A nanobody against a cysteine-rich CPCC protein

A loop tyrosine, directly following a cysteine, marked the site on the cysteine-rich CPCC protein from Gammaproteobacteria, where the starting nanobody reached it with both CDR1 and CDR3. All structures and binding outcomes here came from computer prediction rather than measurement.

Target: MFLDMREESRTVECPCCGYICLKSGEYGEICQICYWEYDEEVEFRGTNPSVLNHGLTLIEARNNFDQFGACEERLVQYCLPPEARKEYKHVSET

Starting nanobody: QVQLVESGGGLVQAGGSLRLSCAASGSVFNVHRVGWYRQAPGKQRELVAVINFFGETFYADSVEGRSTISSDNAKNTVYLQLSSLKPEDTAVYYCNAVLIDLARPGGYNSYWGQGTQVTVSS

Modelled complex:
Amino acid sequence: MFLDMREESRTVECPCCGYICLKSGEYGEICQICYWEYDEEVEFRGTNPSVLNHGLTLIEARNNFDQFGACEERLVQYCLPPEARKEYKHVSET
Amino acid sequence: QVQLVESGGGLVQAGGSLRLSCAASGSVFNVHRVGWYRQAPGKQRELVAVINFFGETFYADSVEGRSTISSDNAKNTVYLQLSSLKPEDTAVYYCNAVLIDLARPGGYNSYWGQGTQVTVSS
Repeated sequence: MFLDMREESRTVECPCCGYICLKSGEYGEICQICYWEYDEEVEFRGTNPSVLNHGLTLIEARNNFDQFGACEERLVQYCLPPEARKEYKHVSET
Repeated sequence: QVQLVESGGGLVQAGGSLRLSCAASGSVFNVHRVGWYRQAPGKQRELVAVINFFGETFYADSVEGRSTISSDNAKNTVYLQLSSLKPEDTAVYYCNAVLIDLARPGGYNSYWGQGTQVTVSS
């Protein structure tokens, strides 16, 4: 059977939400769960503002995710709803 | 389907200006953001500027103060105005549009143009 010919494997952690939900983790890939746009320039300590993420730092985005369920409150409506997040592992589970 | 076509590149003297255009055609709905990137030979592609759906603009340090990104939504076109051009601005400039896919929760589609060459002579 060829049933899983569609979606590429999602094996890369999103640094904002901690779900293993990214396909490649390449610059500009958007996390479907929290809508953080992968920006390798901010990934180390997470204190640099991200141009791709509207000047947010990774630390700020993580706090926003904890509070609102998205990297930025105004993006919540576009994010994968909490119920559907069950399909993905979180780094806290590993 | 969305197609992006960049235009407005060319040869310009140092200190000059150019306006690049990124025209979108097709099913252009729910634009999350449009970005301009550039790539010089032998170098990695780098972000230049972004405009998002809320009209907010963000610039890389290398072009801040020398560039302006703007949109004309009636024409489905995003512009990048470059001024005070330097030889190090020589690159192929690409636009990238990210559209929210409302049919798939969390989903989006990303589109790239083929690029337009900017060459700045000294």

Numbering runs sequentially along each chain, not by an antibody scheme. Substitutions were always in the binder, and each step was made on and compared with the template, the best design so far.

The first step changed the binder by R33T in CDR1 and G106S in CDR3, and predicted binding was severely impaired. No reliable pose emerged. R33 had formed a salt bridge with target E37, which threonine cannot do, and G106 had hydrogen-bonded backbone to backbone with target Y78. Either substitution could have been responsible.

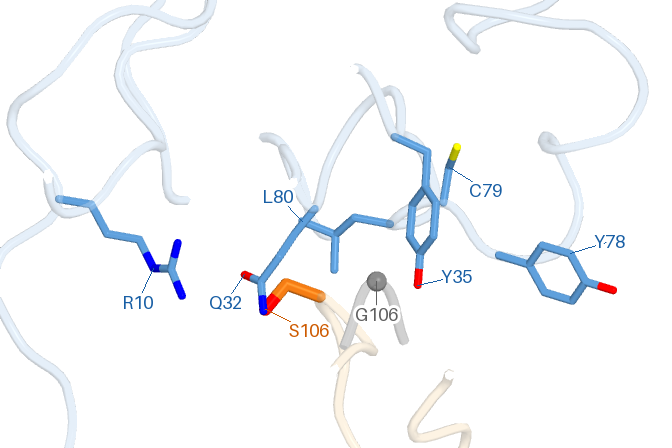
G106S laid onto the earlier pose near target Q32, Y35 and Y78, with the old residue gray, the new one orange and target residues blue. Here and below, any dashes link polar atoms that lie close in one sampled model; the text goes by what most predictions agree on, which may be fewer bonds.

With F54Y in CDR2 and Y108H in CDR3, the binder was a weaker predicted hit than the template. Y54 still lay against target R74. H108 kept the packing on target I30 but lost the tyrosine's hydrogen bond to that residue's backbone, plausibly because histidine has a shorter reach.

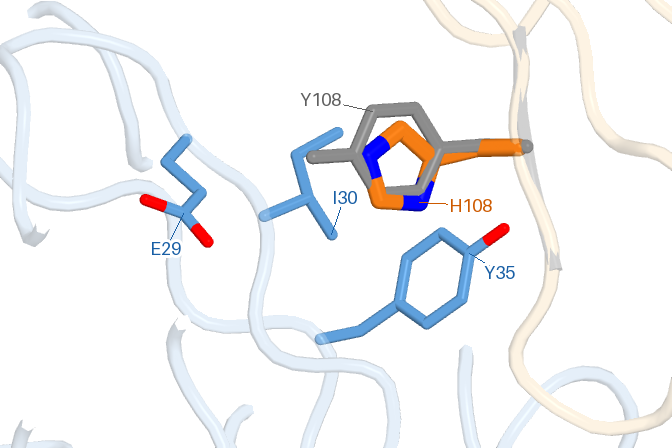
Y108H with target E29, I30 and Y35.

H32Y and F58Y left the nanobody a stronger predicted binder, and this variant became the template. The CDR1 histidine had touched target Y35 and L75, and the larger tyrosine also reached I30 and Y78. In CDR2, Y58 kept target H54 but gave up V51. Fuller hydrophobic packing at position 32 seemed the likelier source of the gain.

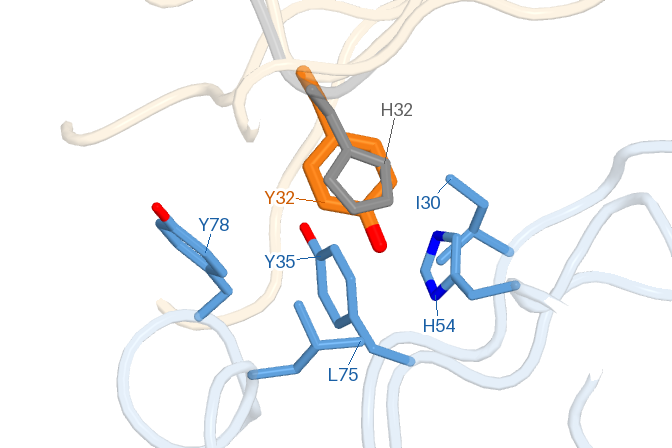
H32Y among target I30, Y35, L75 and Y78.

Against this template, F54D and P105M were predicted to leave binding about unchanged, and neither was kept. D54 traded packing on target R74 and L75 for a salt bridge with R74, while binder E56 lost its own bridge to that arginine, so the exchanges may have cancelled. In CDR3, methionine touched target P81 as proline had.

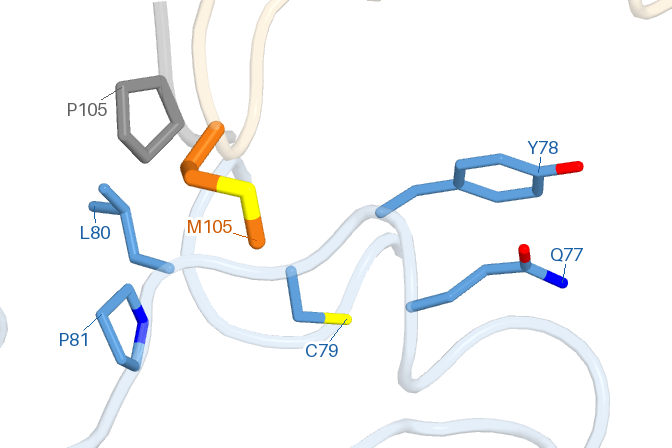
P105M beside target Y78, L80 and P81.

Y59R and Y108K, applied next, yielded a looser binder in the model. Y59 in CDR2 had only grazed target V51, but Y108 had gripped I30 and Q32. Neither new side chain found a steady partner. The pose shifted, and binder G106 and G107 lost their backbone hydrogen bonds, suggesting that the tyrosine at 108 helped hold CDR3 in place.

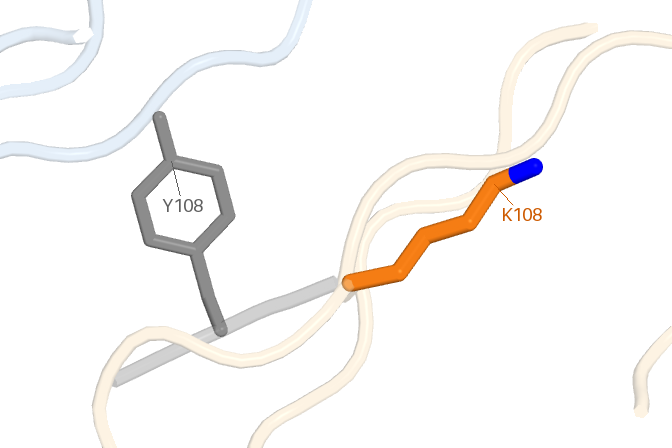
Y108K, with the old binder laid onto the new pose and no target residue near enough to draw.

The Y58R and R104K variant was predicted to be on par with the template, which stayed. R58 added packing on target V51 and G55 and a hydrogen bond to the H54 backbone. K104 in CDR3 lost the arginine's faint touch on target Q32, and binder P105 left target P81. The added contacts brought no net benefit.

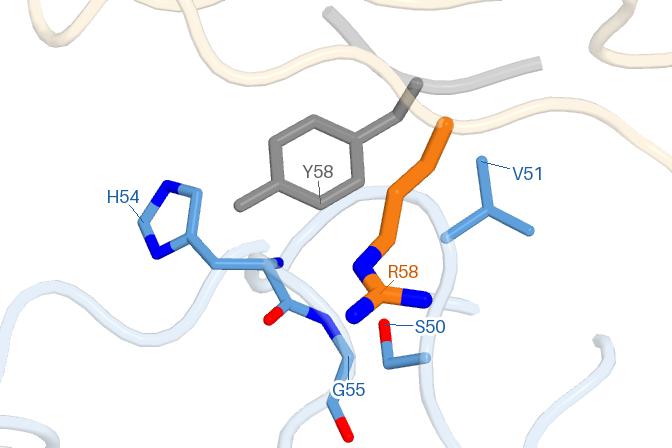
Y58R with target V51, H54 and G55.

The binder was then changed by Y32R and N52D, and a large drop in predicted binding followed. R32 bridged to target E37 and hydrogen-bonded to L52 and N53, but abandoned Y35, L75 and Y78. In CDR2, D52 pressed on target H54, which asparagine had only brushed. The polar bonds apparently could not repay the lost ring packing.

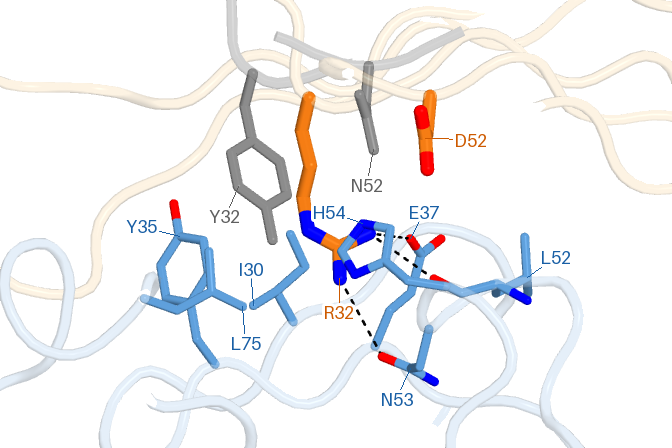
Y32R and N52D among target Y35, E37, L52, N53, H54 and L75.

With Y32R, I100F and Y108F together, the nanobody was a far weaker predicted hit. R32 again bridged to target E37 and let go of L75 and Y78. F100 in CDR3 met target Y35 and Y78 just as isoleucine had. F108 packed on target E29 and I30 but, lacking a hydroxyl, lost the hydrogen bond to I30. Either tyrosine's removal could have contributed.

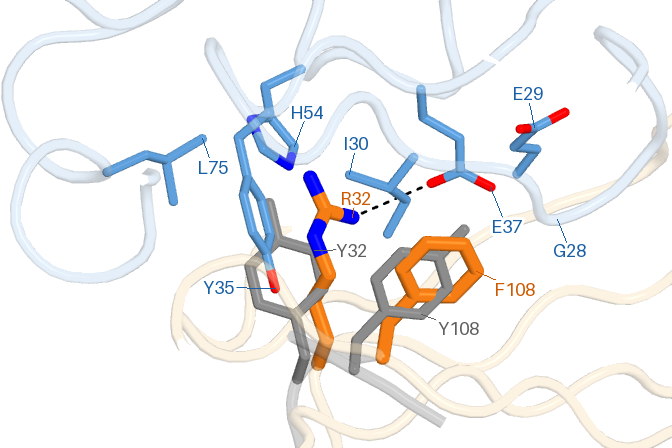
Y32R and Y108F near target E29, I30, Y35 and E37.

Y59L and P105M left an equally good binder by prediction, and were not carried forward. L59 had no lasting target contact, while M105 extended from target P81 to L80. Both positions seemed peripheral.

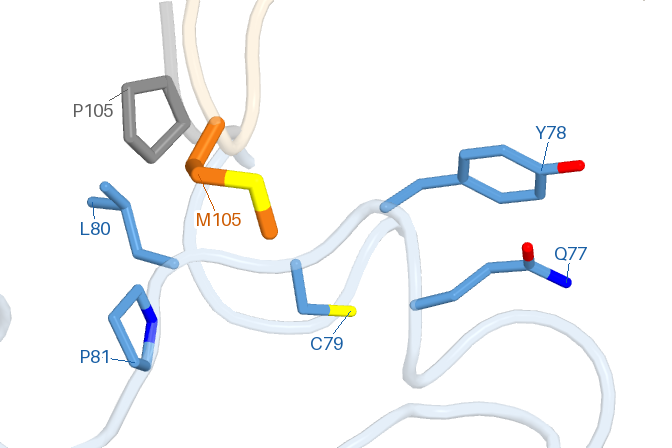
P105M against target L80 and P81.

F53I, I100L and R104E were predicted to make a better binder, which became the template. Isoleucine in CDR2 skimmed target Y78 as phenylalanine had, L100 retained Y35 and Y78, and E104 had no steady partner. These contacts did not explain the gain. Elsewhere, binder R33 added packing on target E37 and a hydrogen bond to the G28 backbone. Reversing the charge at 104 may also have suited this acidic target.

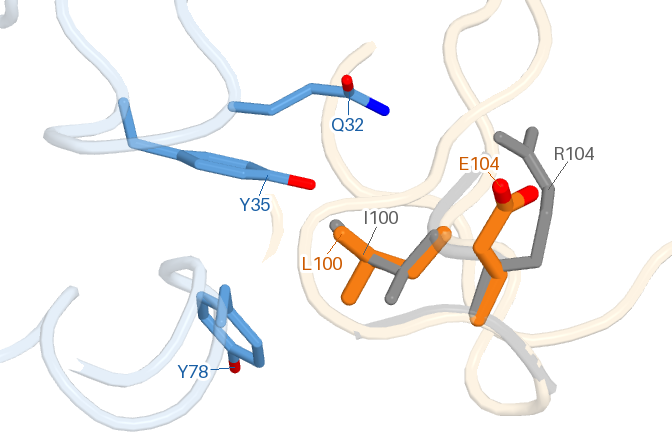
I100L and R104E with target Q32, Y35 and Y78.

Y32F and R33I, applied to the new template, yielded a much looser predicted binder. F32 kept target Y35, L75 and Y78 but lost I30. I33 scarcely reached target E37 and made neither the salt bridge nor the bond to G28, probably the heavier loss.

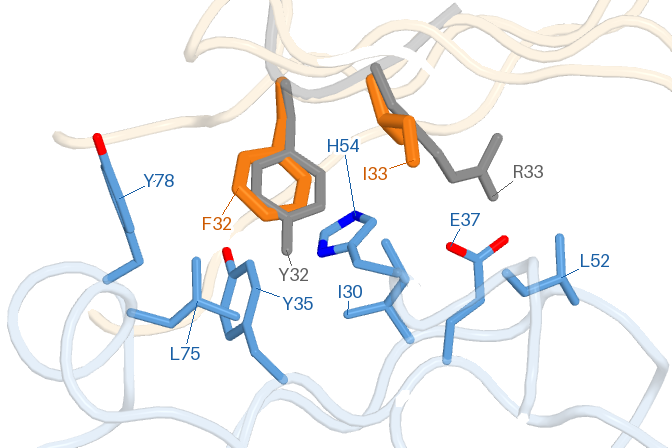
Y32F and R33I near target I30, Y35, E37 and L75.

The R33P and Y59E variant was predicted to bind far more loosely than the template, and had no dependable pose. Proline could not replace the arginine's bonds to target E37 and G28. Since Y59 had hardly touched the target, position 33 was the stronger suspect.

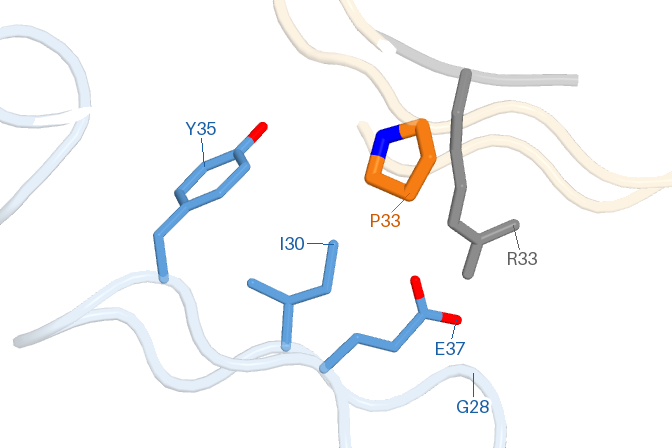
R33P with target G28, I30, Y35 and E37.

Changing the binder by Y32L, F54Q and P105I sharply impaired predicted binding. L32 held only target Y35. Q54 hydrogen-bonded to target R74 but left L75, and I105 rested on L80. Losing the rings at 32 and 54 together may have left the target helix poorly covered.

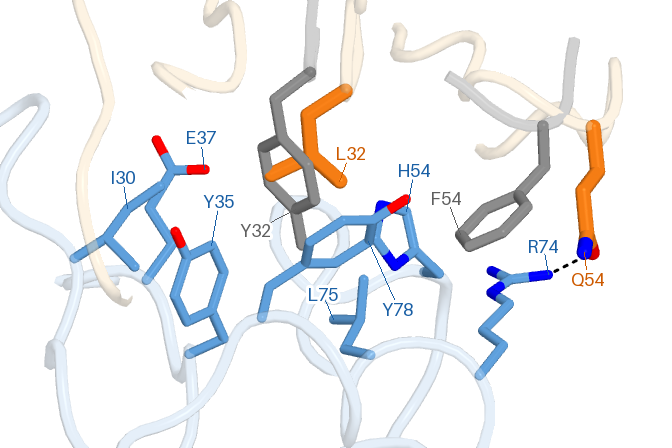
Y32L and F54Q near target Y35, R74, L75 and Y78.

With R33F and G106A, the binder was a much weaker predicted hit, with no trustworthy pose. Phenylalanine offered no charge to target E37. G106 had made backbone hydrogen bonds to target Q32, Y35 and Y78, where even a methyl group might crowd, but the two effects could not be separated.

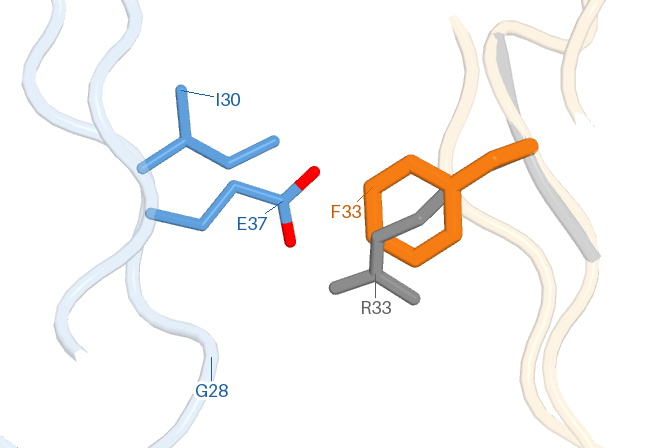
R33F laid onto the earlier pose by target G28, I30 and E37.

N52T and G107W left the nanobody a stronger predicted binder, and both were kept. T52, like asparagine, only brushed target H54. W107 gave up glycine's backbone hydrogen bond to target Y35 and spread its ring over M5, R6 and Q32, the likelier reason for the gain. Binder S110 also gained a bond to the target G28 backbone as R33 lost its own, and framework W112 met target Y27.

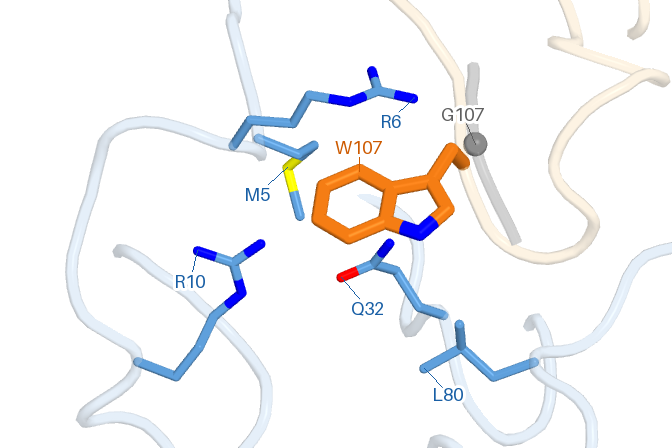
G107W with target M5, R6 and Q32.

Against that template, I53T and Y108K were predicted to leave a far poorer binder, lacking a credible pose. I53 had made little contact with target Y78, whereas Y108 had both packed on and hydrogen-bonded to I30. Lysine at 108 was therefore the more probable cause.

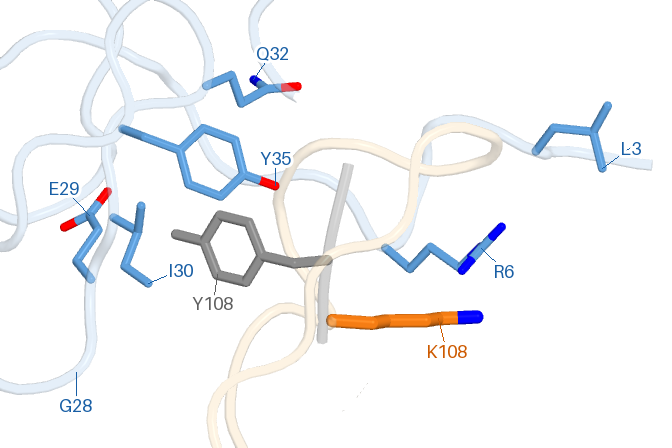
Y108K near target E29, I30, Q32 and Y35.

The best design overall carried H32Y, N52T, F53I, F58Y, I100L, R104E and G107W. It was predicted to bind far better than the start, with a confidently modelled interface.

Final nanobody: QVQLVESGGGLVQAGGSLRLSCAASGSVFNVYRVGWYRQAPGKQRELVAVITIFGETYYADSVEGRSTISSDNAKNTVYLQLSSLKPEDTAVYYCNAVLLDLAEPGWYNSYWGQGTQVTVSS

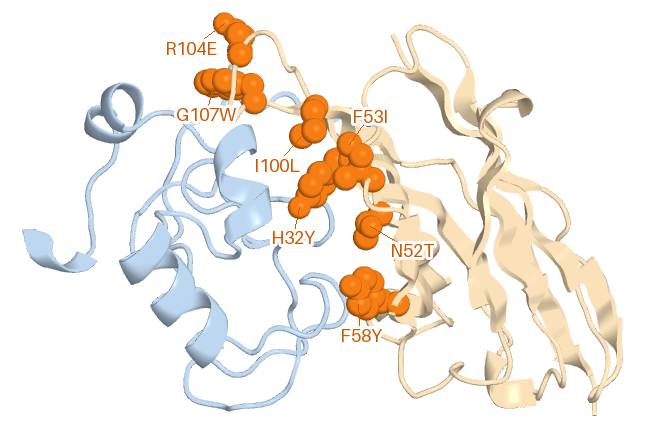
The whole final complex, target pale blue and binder pale orange, with side chains that differ from the start as orange spheres.

The predictions favored tyrosine at binder position 32, spanning target I30, Y35, L75 and Y78, arginine at 33 for target E37, and tyrosine at 108 for the side chain and backbone of target I30. Around these, the best design placed L100 on target Y35 and Y78, G106 against the Y78 backbone, and W107 over M5, R6 and Q32, with E104 now bridging to R6. Binder F54 and E56 shared target R74, Y58 covered V51 and H54, and framework Y37 and W112 flanked Y27.

Binder positions 54, 58, 59 and 105 accepted some alternatives without predicted gain. The predictions argued against removing the charge at 33, trading the ring at 32 for arginine or leucine, or replacing Y108. Enlarging G106 also looked risky, though it was only tried alongside the loss of R33. As substitutions always came in groups, these preferences remained inferences.